The target was the XisI protein from Nostocales. Its site combined a partly hydrophobic helical surface with neighbouring loops rich in acidic residues.

Target sequence: MDTQSITVTNQTVEDSHNTVEAPIKETYRKLITEVLSAHADLPEDNLQIKIVTIFDTHSDRYQLLRTGWNGSKHIFNPILHVDIIEDKVWIQINKTDIEIGEEFAKVGIPKSNIVLGLIPPHLRAYNPEYCIL

Starting nanobody sequence: EVQLVESGGGLVQPGGSLRLSCTTSTSISDILAVGWYRQAPGKQRELVASILKLGTTNYADSMKGRFTISRDNARNTVFLEMNNLTTEDTAVYYCNAFKVRKLKRGRDYWGQGTQVTVSS

Folding the sequences together gives this model.
């Protein structure tokens, strides 16, 4: 693919070159996983319930999952889900109080490349700083 | 609570260099990002550069190539090397630490700022 062969000419300088066919996508994978892992790595308040990460870099699906037991009740549900689709970061589920779009922006994913997938498509225009798709 | 102590600002001629330092007061095991922002008079505060816990760096497009952010984990210190400065770089530079919280809104901590003045 031609982009991989020409990257050494105009890409960022930290590395060079190399693989450049979707440097933005590789960057987003790293940033998403670093943010989500930071949340999962914090100490748990409840020893019977934990937050775990599920990362699929082949399909670009990234998730925080709550798992464990609340008494007799088995807990196993996604609480935060993010996809990368066509170089955009899609926030598909957020059942937490994390302002995850702001945290992604803080680490360098522009809001204009983040889609609020948890909002119906016709209502996304009310949040114009995010990508409207 | 995280306290941030900035140093290294001052007066410099165009084309000169400065190195800013930001030291955090405590262990930063749950701090996601440490960064430098700047605010010129009459302008909004803008990101200059940030460095994540695992070393990933992020630069505003206009700063690339002239500014370098780095981190000394043993001293809990983040540095901003600023080269080839112009009068447009004159601003108060603020250190920021962003601390994640378990499943909750994160929290920003700010230093008091250090003045950088570039003038002939």
């Amino acid at each position: 693919m031609d982009t991989q062969s020409i990257t050494v000419t105009n890409q960022t300088v930290e590395d060079s070159h190399n693989t450049v066919e979707a440097p933005i996508k590789e960057t987003y994978r790293k940033l998403i996983t670093e943010v989500l892992s930071a949340h999962a790595d914090l100490p748990e308040d409840n020893l019977q319930i934990k937050i775990v990460t599920i990362f699929d870099t082949h399909s670009d699906r990234y998730q925080l999952l709550r798992t464990g037991w609340n008494g007799s009740k088995h807990i196993f549900n996604p609480i935060l889900h993010v996809d990368i689709i066509e170089d955009k970061v899609w926030i598909q589920i957020n059942k937490t109080d994390i302002e995850i779009g702001e945290e992604f922006a803080k680490v360098g994913i522009p809001k204009s490349n983040i889609v609020l997938g948890l909002i119906p498509p016709h209502l996304r225009a009310y949040n114009p700083e995010y990508c409207i798709l | 609570e995280v306290q941030l102590v900035e140093s290294g600002g001052g007066l410099v001629q165009p084309g000169g260099s400065l190195r800013l330092s930001c030291t955090t007061s405590t262990s930063i095991s749950d701090i996601l990002a440490v960064g430098w922002y700047r605010q010129a008079p009459g302008k909004q505060r803008e990101l200059v550069a940030s460095i994540l816990k695992l070393g990933t760096t992020n630069y505003a497009d206009s700063m690339k190539g002239r500014f370098t952010i780095s981190r000394d984990n043993a001293r809990n210190t983040v540095f901003l090397e600023m080269n080839n400065l112009t009068t447009e770089d004159t601003a108060v530079y603020y250190c920021n630490a962003f601390k994640v919280r378990k499943l909750k809104r994160g929290r920003d901590y700010w230093g008091q700022g250090t003045q950088v003045t570039v003038s002939s």

All structures and outcomes here were model predictions, not experimental measurements. Numbering runs sequentially along each chain rather than following an antibody scheme.

Initially, the binder's CDR1 and CDR2 lay against target Glu34, Val35 and Val107. Its CDR3 reached the target loops around Glu44 and Asp97, while binder Tyr37, Asn96, Phe98 and Asp108 surrounded target Lys106.

## Mutant 1

With p.Leu52Ile, p.Lys53Met and p.Asp108Tyr, the predicted interface was far less stable than the starting one. In CDR2, Ile52 kept target Val107 but left Glu34, which binder Met53 now met. In CDR3, Tyr108 rested against target Lys106 without the aspartate's salt bridge. Losing that charge pair probably hurt, although its effect was not isolated.

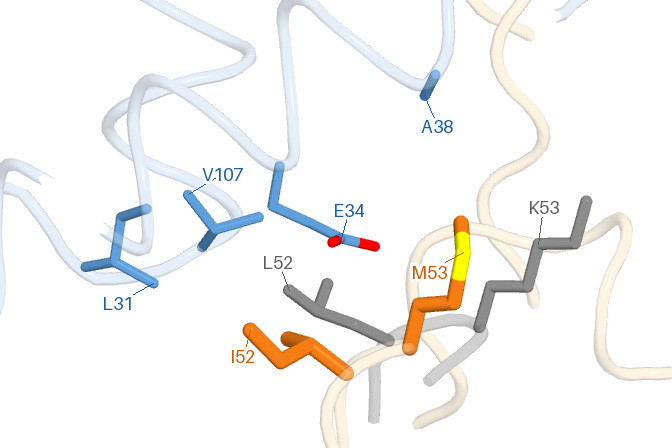
Replacements p.Leu52Ile and p.Lys53Met, with old side chains gray, new ones orange, and target Leu31, Glu34, Ala38 and Val107 blue. Here and below, any dashes link polar atoms that lie close in one sampled model; some don't hold up in repeat predictions, and the text doesn't count them.

## Mutant 2

The computed binding outcome for p.Asp30Ile, p.Lys102Ile and p.Lys104Phe was a large loss against the start. Binder Lys102 had formed a salt bridge with target Glu44 and hydrogen bonds to nearby backbone. Isoleucine's side chain can do neither, and it retained only target Leu42, a plausible cause. Binder Ile30 made no lasting contact, and Phe104 leaned on target Asp97.

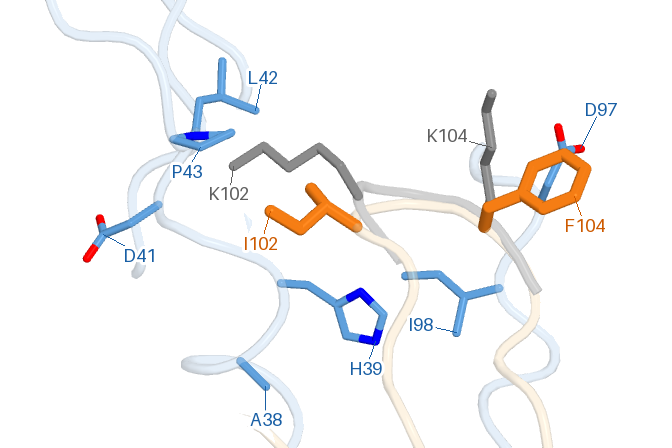
Replacements p.Lys102Ile and p.Lys104Phe beside target His39, Leu42 and Asp97.

## Mutant 3

The binder with p.Leu32Val and p.Lys102Arg was predicted to fall far short of the start. In CDR1, the shorter Val32 gave up leucine's hydrophobic fit against target Val35 and Val107. Binder Arg102 kept the salt bridge to target Glu44, but rearranged its hydrogen bonds to the target backbone and left Ile51. Neither replacement could be blamed alone.

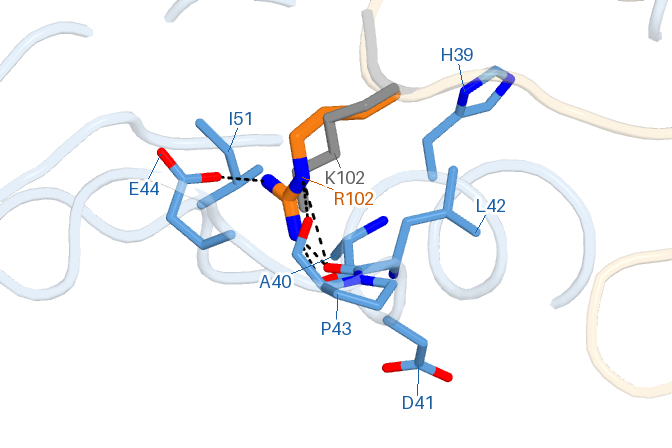
Replacement p.Lys102Arg beside target Leu42, Pro43, Glu44 and Ile51.

## Mutant 4

Together, p.Leu54Gly, p.Val100Ile and p.Lys104Gln yielded a binder expected to grip more firmly than the start. Binder Ile100 met the same target residues as valine (Ala38, His39 and Leu42), perhaps filling that patch better with its extra carbon. Binder Gly54 largely withdrew from target Glu34, and Gln104, like the lysine, only grazed the target. The contacts did not clearly explain the gain. All three replacements were carried forward as the best design so far.

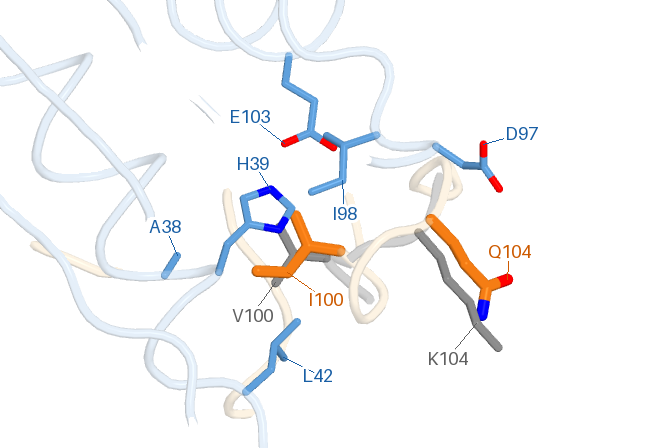
Replacements p.Val100Ile and p.Lys104Gln beside target Ala38, His39, Leu42 and Asp97.

## Mutant 5

After p.Tyr59Ile and p.Asp108Trp, the modelled interface was far less stable than in the best design so far. Binder position 59 had no steady target contact either way. Binder Trp108 lay against target Lys106 with no salt bridge, and binder Tyr37, Asn96 and Phe98 all lost their hold on that lysine. The small acidic side chain probably helped organise this cluster.

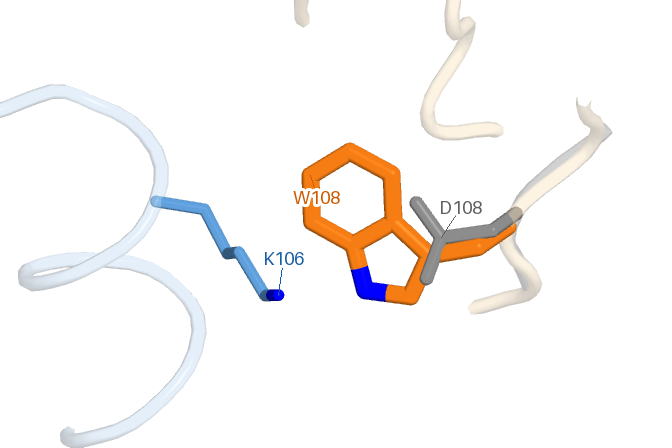
Replacement p.Asp108Trp beside target Lys106.

## Mutant 6

For p.Leu32Val, p.Leu52Thr and p.Arg101Lys, predicted binding was a wash, so none was kept. Binder Val32 again lost its hydrophobic fit, Thr52 held target Val107 but not Glu34, and binder Lys101 stayed peripheral. The binder shifted, losing its salt bridge to target Glu44 while making new contacts with Lys30, Val35 and Gly108. These changes may have cancelled out.

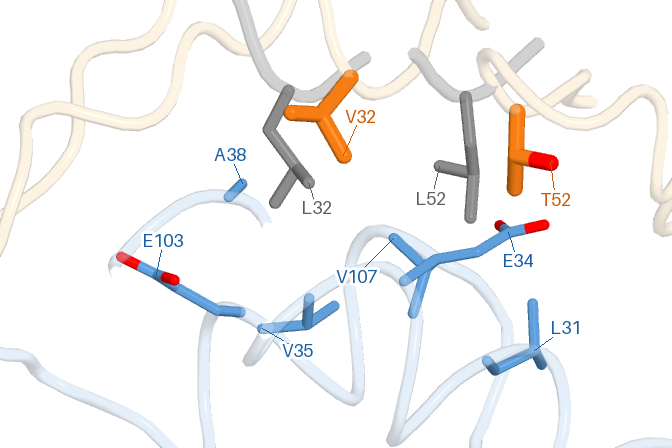
Replacements p.Leu52Thr and p.Leu32Val beside target Glu34, Val35 and Val107.

## Mutant 7

The binder with p.Leu52Trp, p.Thr56Arg and p.Asn58Leu was predicted to greatly underperform the best design so far. Its Trp52 hydrogen-bonded to target Glu34, and its Leu58 met target Gln11 and Gly108. Binder Arg56 formed salt bridges with target Asp15 and Glu34, but sat near the similarly charged Lys30. The binder moved and lost its hydrogen bonds to target Lys106, which may have outweighed the additions.

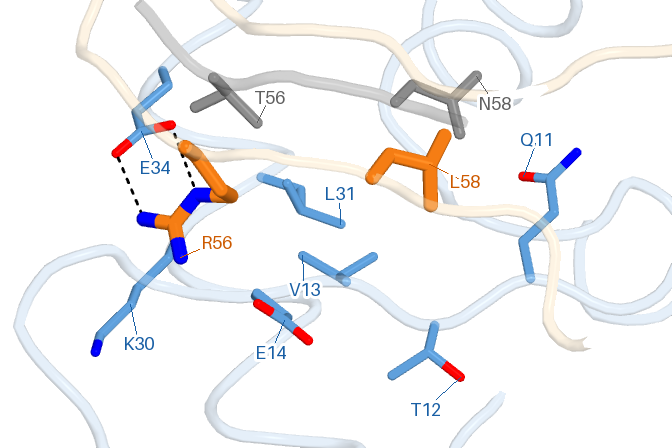
Replacements p.Thr56Arg and p.Asn58Leu beside target Gln11, Lys30 and Glu34.

## Mutant 8

Combining p.Thr56Ile and p.Phe98Trp gave a weaker predicted grip than the best design so far. Binder Ile56 exchanged threonine's hydrogen bond to target Glu34 for packing against Lys30 and Leu31. Binder Trp98 kept phenylalanine's contacts and added a hydrogen bond to target Glu103. The missing hydroxyl or the bulkier ring could have been responsible.

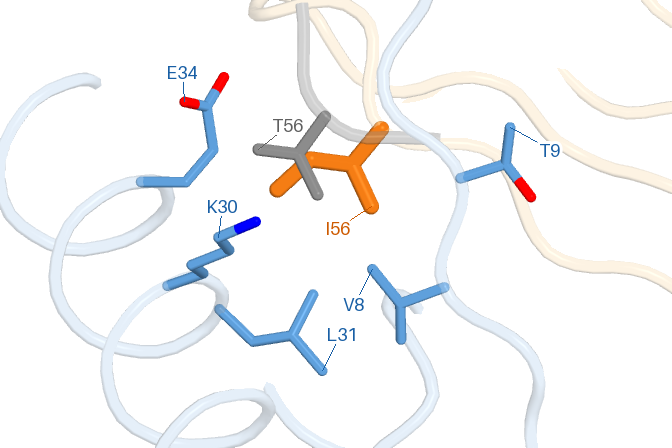
Replacement p.Thr56Ile beside target Lys30, Leu31 and Glu34.

## Mutant 9

With p.Phe98Leu and p.Gly106Ser, the modelled interface was about as stable as before, and neither was kept. Binder Leu98 stayed against target Lys106 but left Glu103, which gained a hydrogen bond from binder Ser106 as the pose shifted. The new hydroxyl may have compensated for the missing ring.

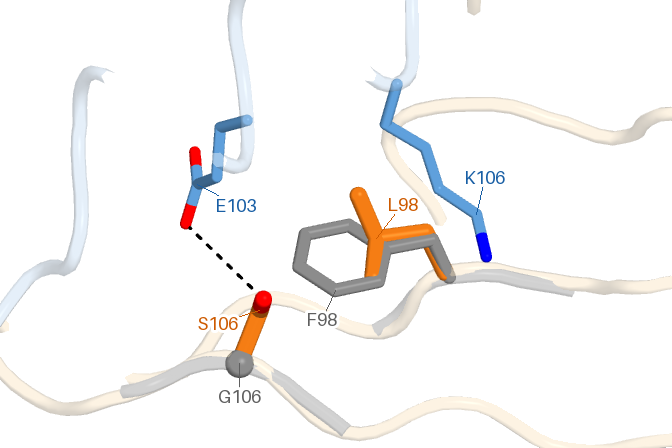
Replacements p.Phe98Leu and p.Gly106Ser beside target Glu103 and Lys106.

## Mutant 10

The replacements p.Thr56Lys, p.Thr57Phe and p.Gln104Phe brought a predicted binding loss against the best design so far. Despite its complementary charge, binder Lys56 lost the hydrogen bond to target Glu34 and only brushed Leu31. Binder Phe57 and Phe104 reached target Ser16 and Asp97, respectively. The pose also shifted, parting binder Asn96 from target Lys106 and binder Ile100 from target Leu42, possibly adding to the cost.

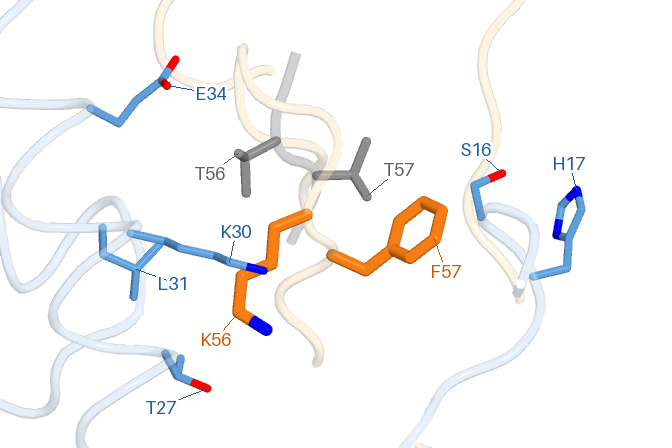
Replacements p.Thr56Lys and p.Thr57Phe beside target Ser16, Leu31 and Glu34.

## Mutant 11

The binder with p.Leu32Ile, p.Phe98Tyr and p.Ile100Leu trailed the best design so far in predicted binding. Its Ile32 swapped target Val107 for Ala38, its Tyr98 added a hydrogen bond to target Glu103, and its Leu100 kept isoleucine's partners. These contacts explained little, though side-chain branching may have mattered.

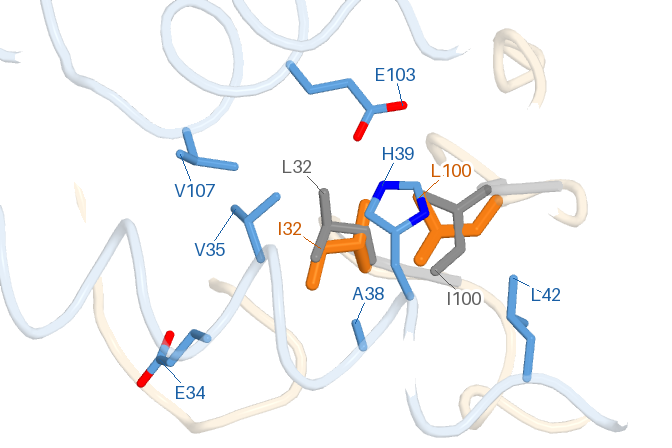
Replacements p.Ile100Leu and p.Leu32Ile beside target Val35, Ala38, Leu42 and Val107.

## Mutant 12

Pairing p.Tyr59Leu with p.Phe98Gln gave a binder expected to hold less firmly than the best design so far. Binder position 59 remained off the interface. Binder Gln98 left target Glu103 and still touched Lys106, but binder Tyr37 and Asn96 lost their hydrogen bonds to that lysine. A hydrophobic neighbour may have supported those bonds better than flexible, polar glutamine.

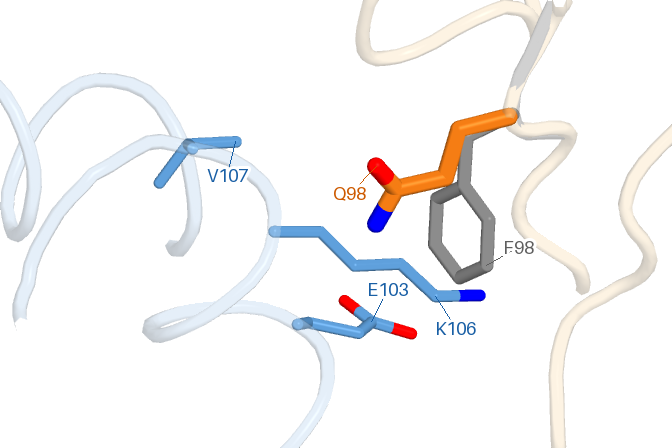
Replacement p.Phe98Gln beside target Glu103, Lys106 and Val107.

## Mutant 13

After p.Leu32Tyr, p.Gly55His and p.Asn58Leu, the computed interface was far less stable than in the best design so far. Binder Tyr32 covered target Val35, Ala38 and Val107, binder His55 hardly engaged, and binder Leu58 met target Val8, Val107 and Gly108. Contacts appeared along the target's N-terminal stretch, but hydrogen bonds to its Glu34 and Lys106 disappeared, apparently a poor exchange.

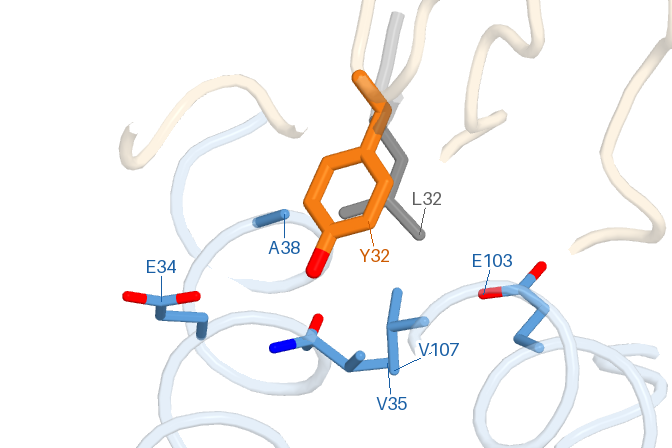
Replacement p.Leu32Tyr beside target Val35, Ala38 and Val107.

## Mutant 14

For p.Leu32Pro, p.Gly54Leu and p.Arg105Tyr, the predicted outcome was a large loss against the best design so far. Binder Pro32 abandoned target Val35 and Val107, while binder Leu54 regained target Glu34. Binder Tyr105 kept the backbone hydrogen bond with target Asp97 but could not replace arginine's salt bridge to Glu99. Both the lost packing and the lost charge were plausible causes.

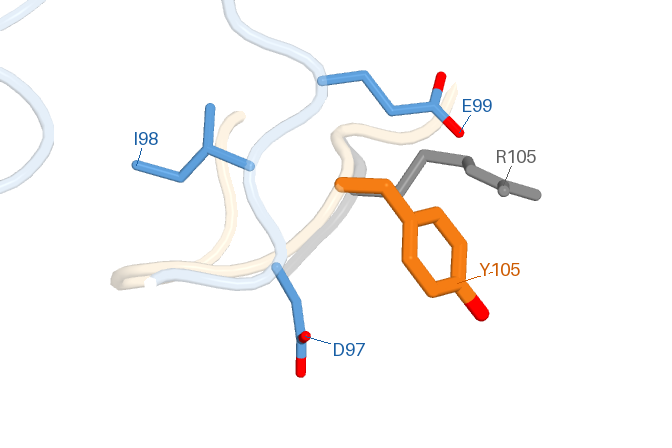
Replacement p.Arg105Tyr beside target Asp97, Ile98 and Glu99.

## Mutant 15

The binder with p.Leu52Thr and p.Lys102Arg was predicted to outbind the best design so far, and both were kept. Binder Thr52 hydrogen-bonded to target Glu34 while staying against Val107, so its hydroxyl and methyl groups seemed to suit that mixed surface. Binder Arg102 preserved the salt bridge to target Glu44 and lay against that residue instead of Leu42. Binder Asn58 also settled onto target Gly108. Each replacement had appeared earlier without a gain, suggesting that context mattered.

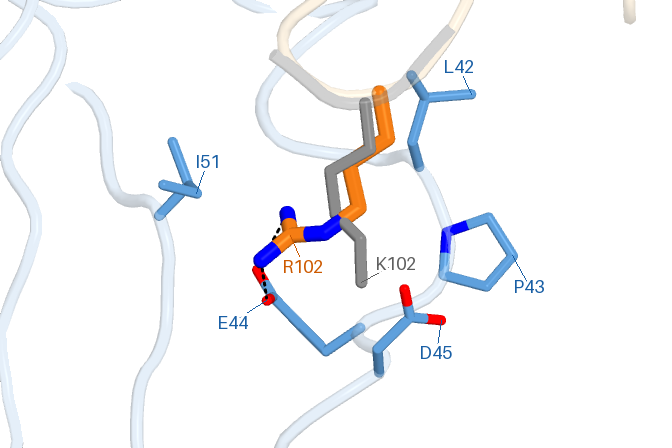
Replacement p.Lys102Arg beside target Leu42, Pro43 and Glu44.

## The overall best design

Mutant 15 was best overall, with far better predicted binding than the start and a confidently modelled interface. It carried p.Leu52Thr, p.Leu54Gly, p.Val100Ile, p.Lys102Arg and p.Lys104Gln.

Final sequence: EVQLVESGGGLVQPGGSLRLSCTTSTSISDILAVGWYRQAPGKQRELVASITKGGTTNYADSMKGRFTISRDNARNTVFLEMNNLTTEDTAVYYCNAFKIRRLQRGRDYWGQGTQVTVSS

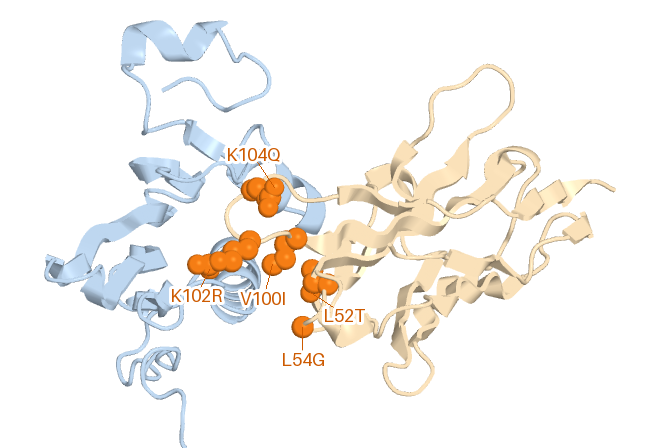
The final complex, with the target pale blue, the binder pale orange and side chains that differ from the start as orange spheres.

Because replacements always came in groups, preferences at single positions remained inferences. In CDR3, the predictions favored complementary charges: binder Asp108 for target Lys106, binder Arg102 or Lys102 for target Glu44, and binder Arg105 for target Glu99. Binder Tyr37 and Asn96 added hydrogen bonds to target Lys106 beside the binder's hydrophobic Phe98, while the backbones of binder Leu103 and Arg105 paired with target Asp97.

Along the helices, the predictions favored medium-sized hydrophobic side chains, with binder Leu32 against target Val35 and Val107, and binder Ile100 around target Ala38 and His39. Target Glu34 was best served by the small hydrogen-bond donors Thr52 and Thr56 of the binder. The predictions argued against replacing salt-bridge partners with hydrophobic or aromatic residues, loading CDR2 with bulky side chains, and gaining peripheral contacts at the expense of the network around target Lys106.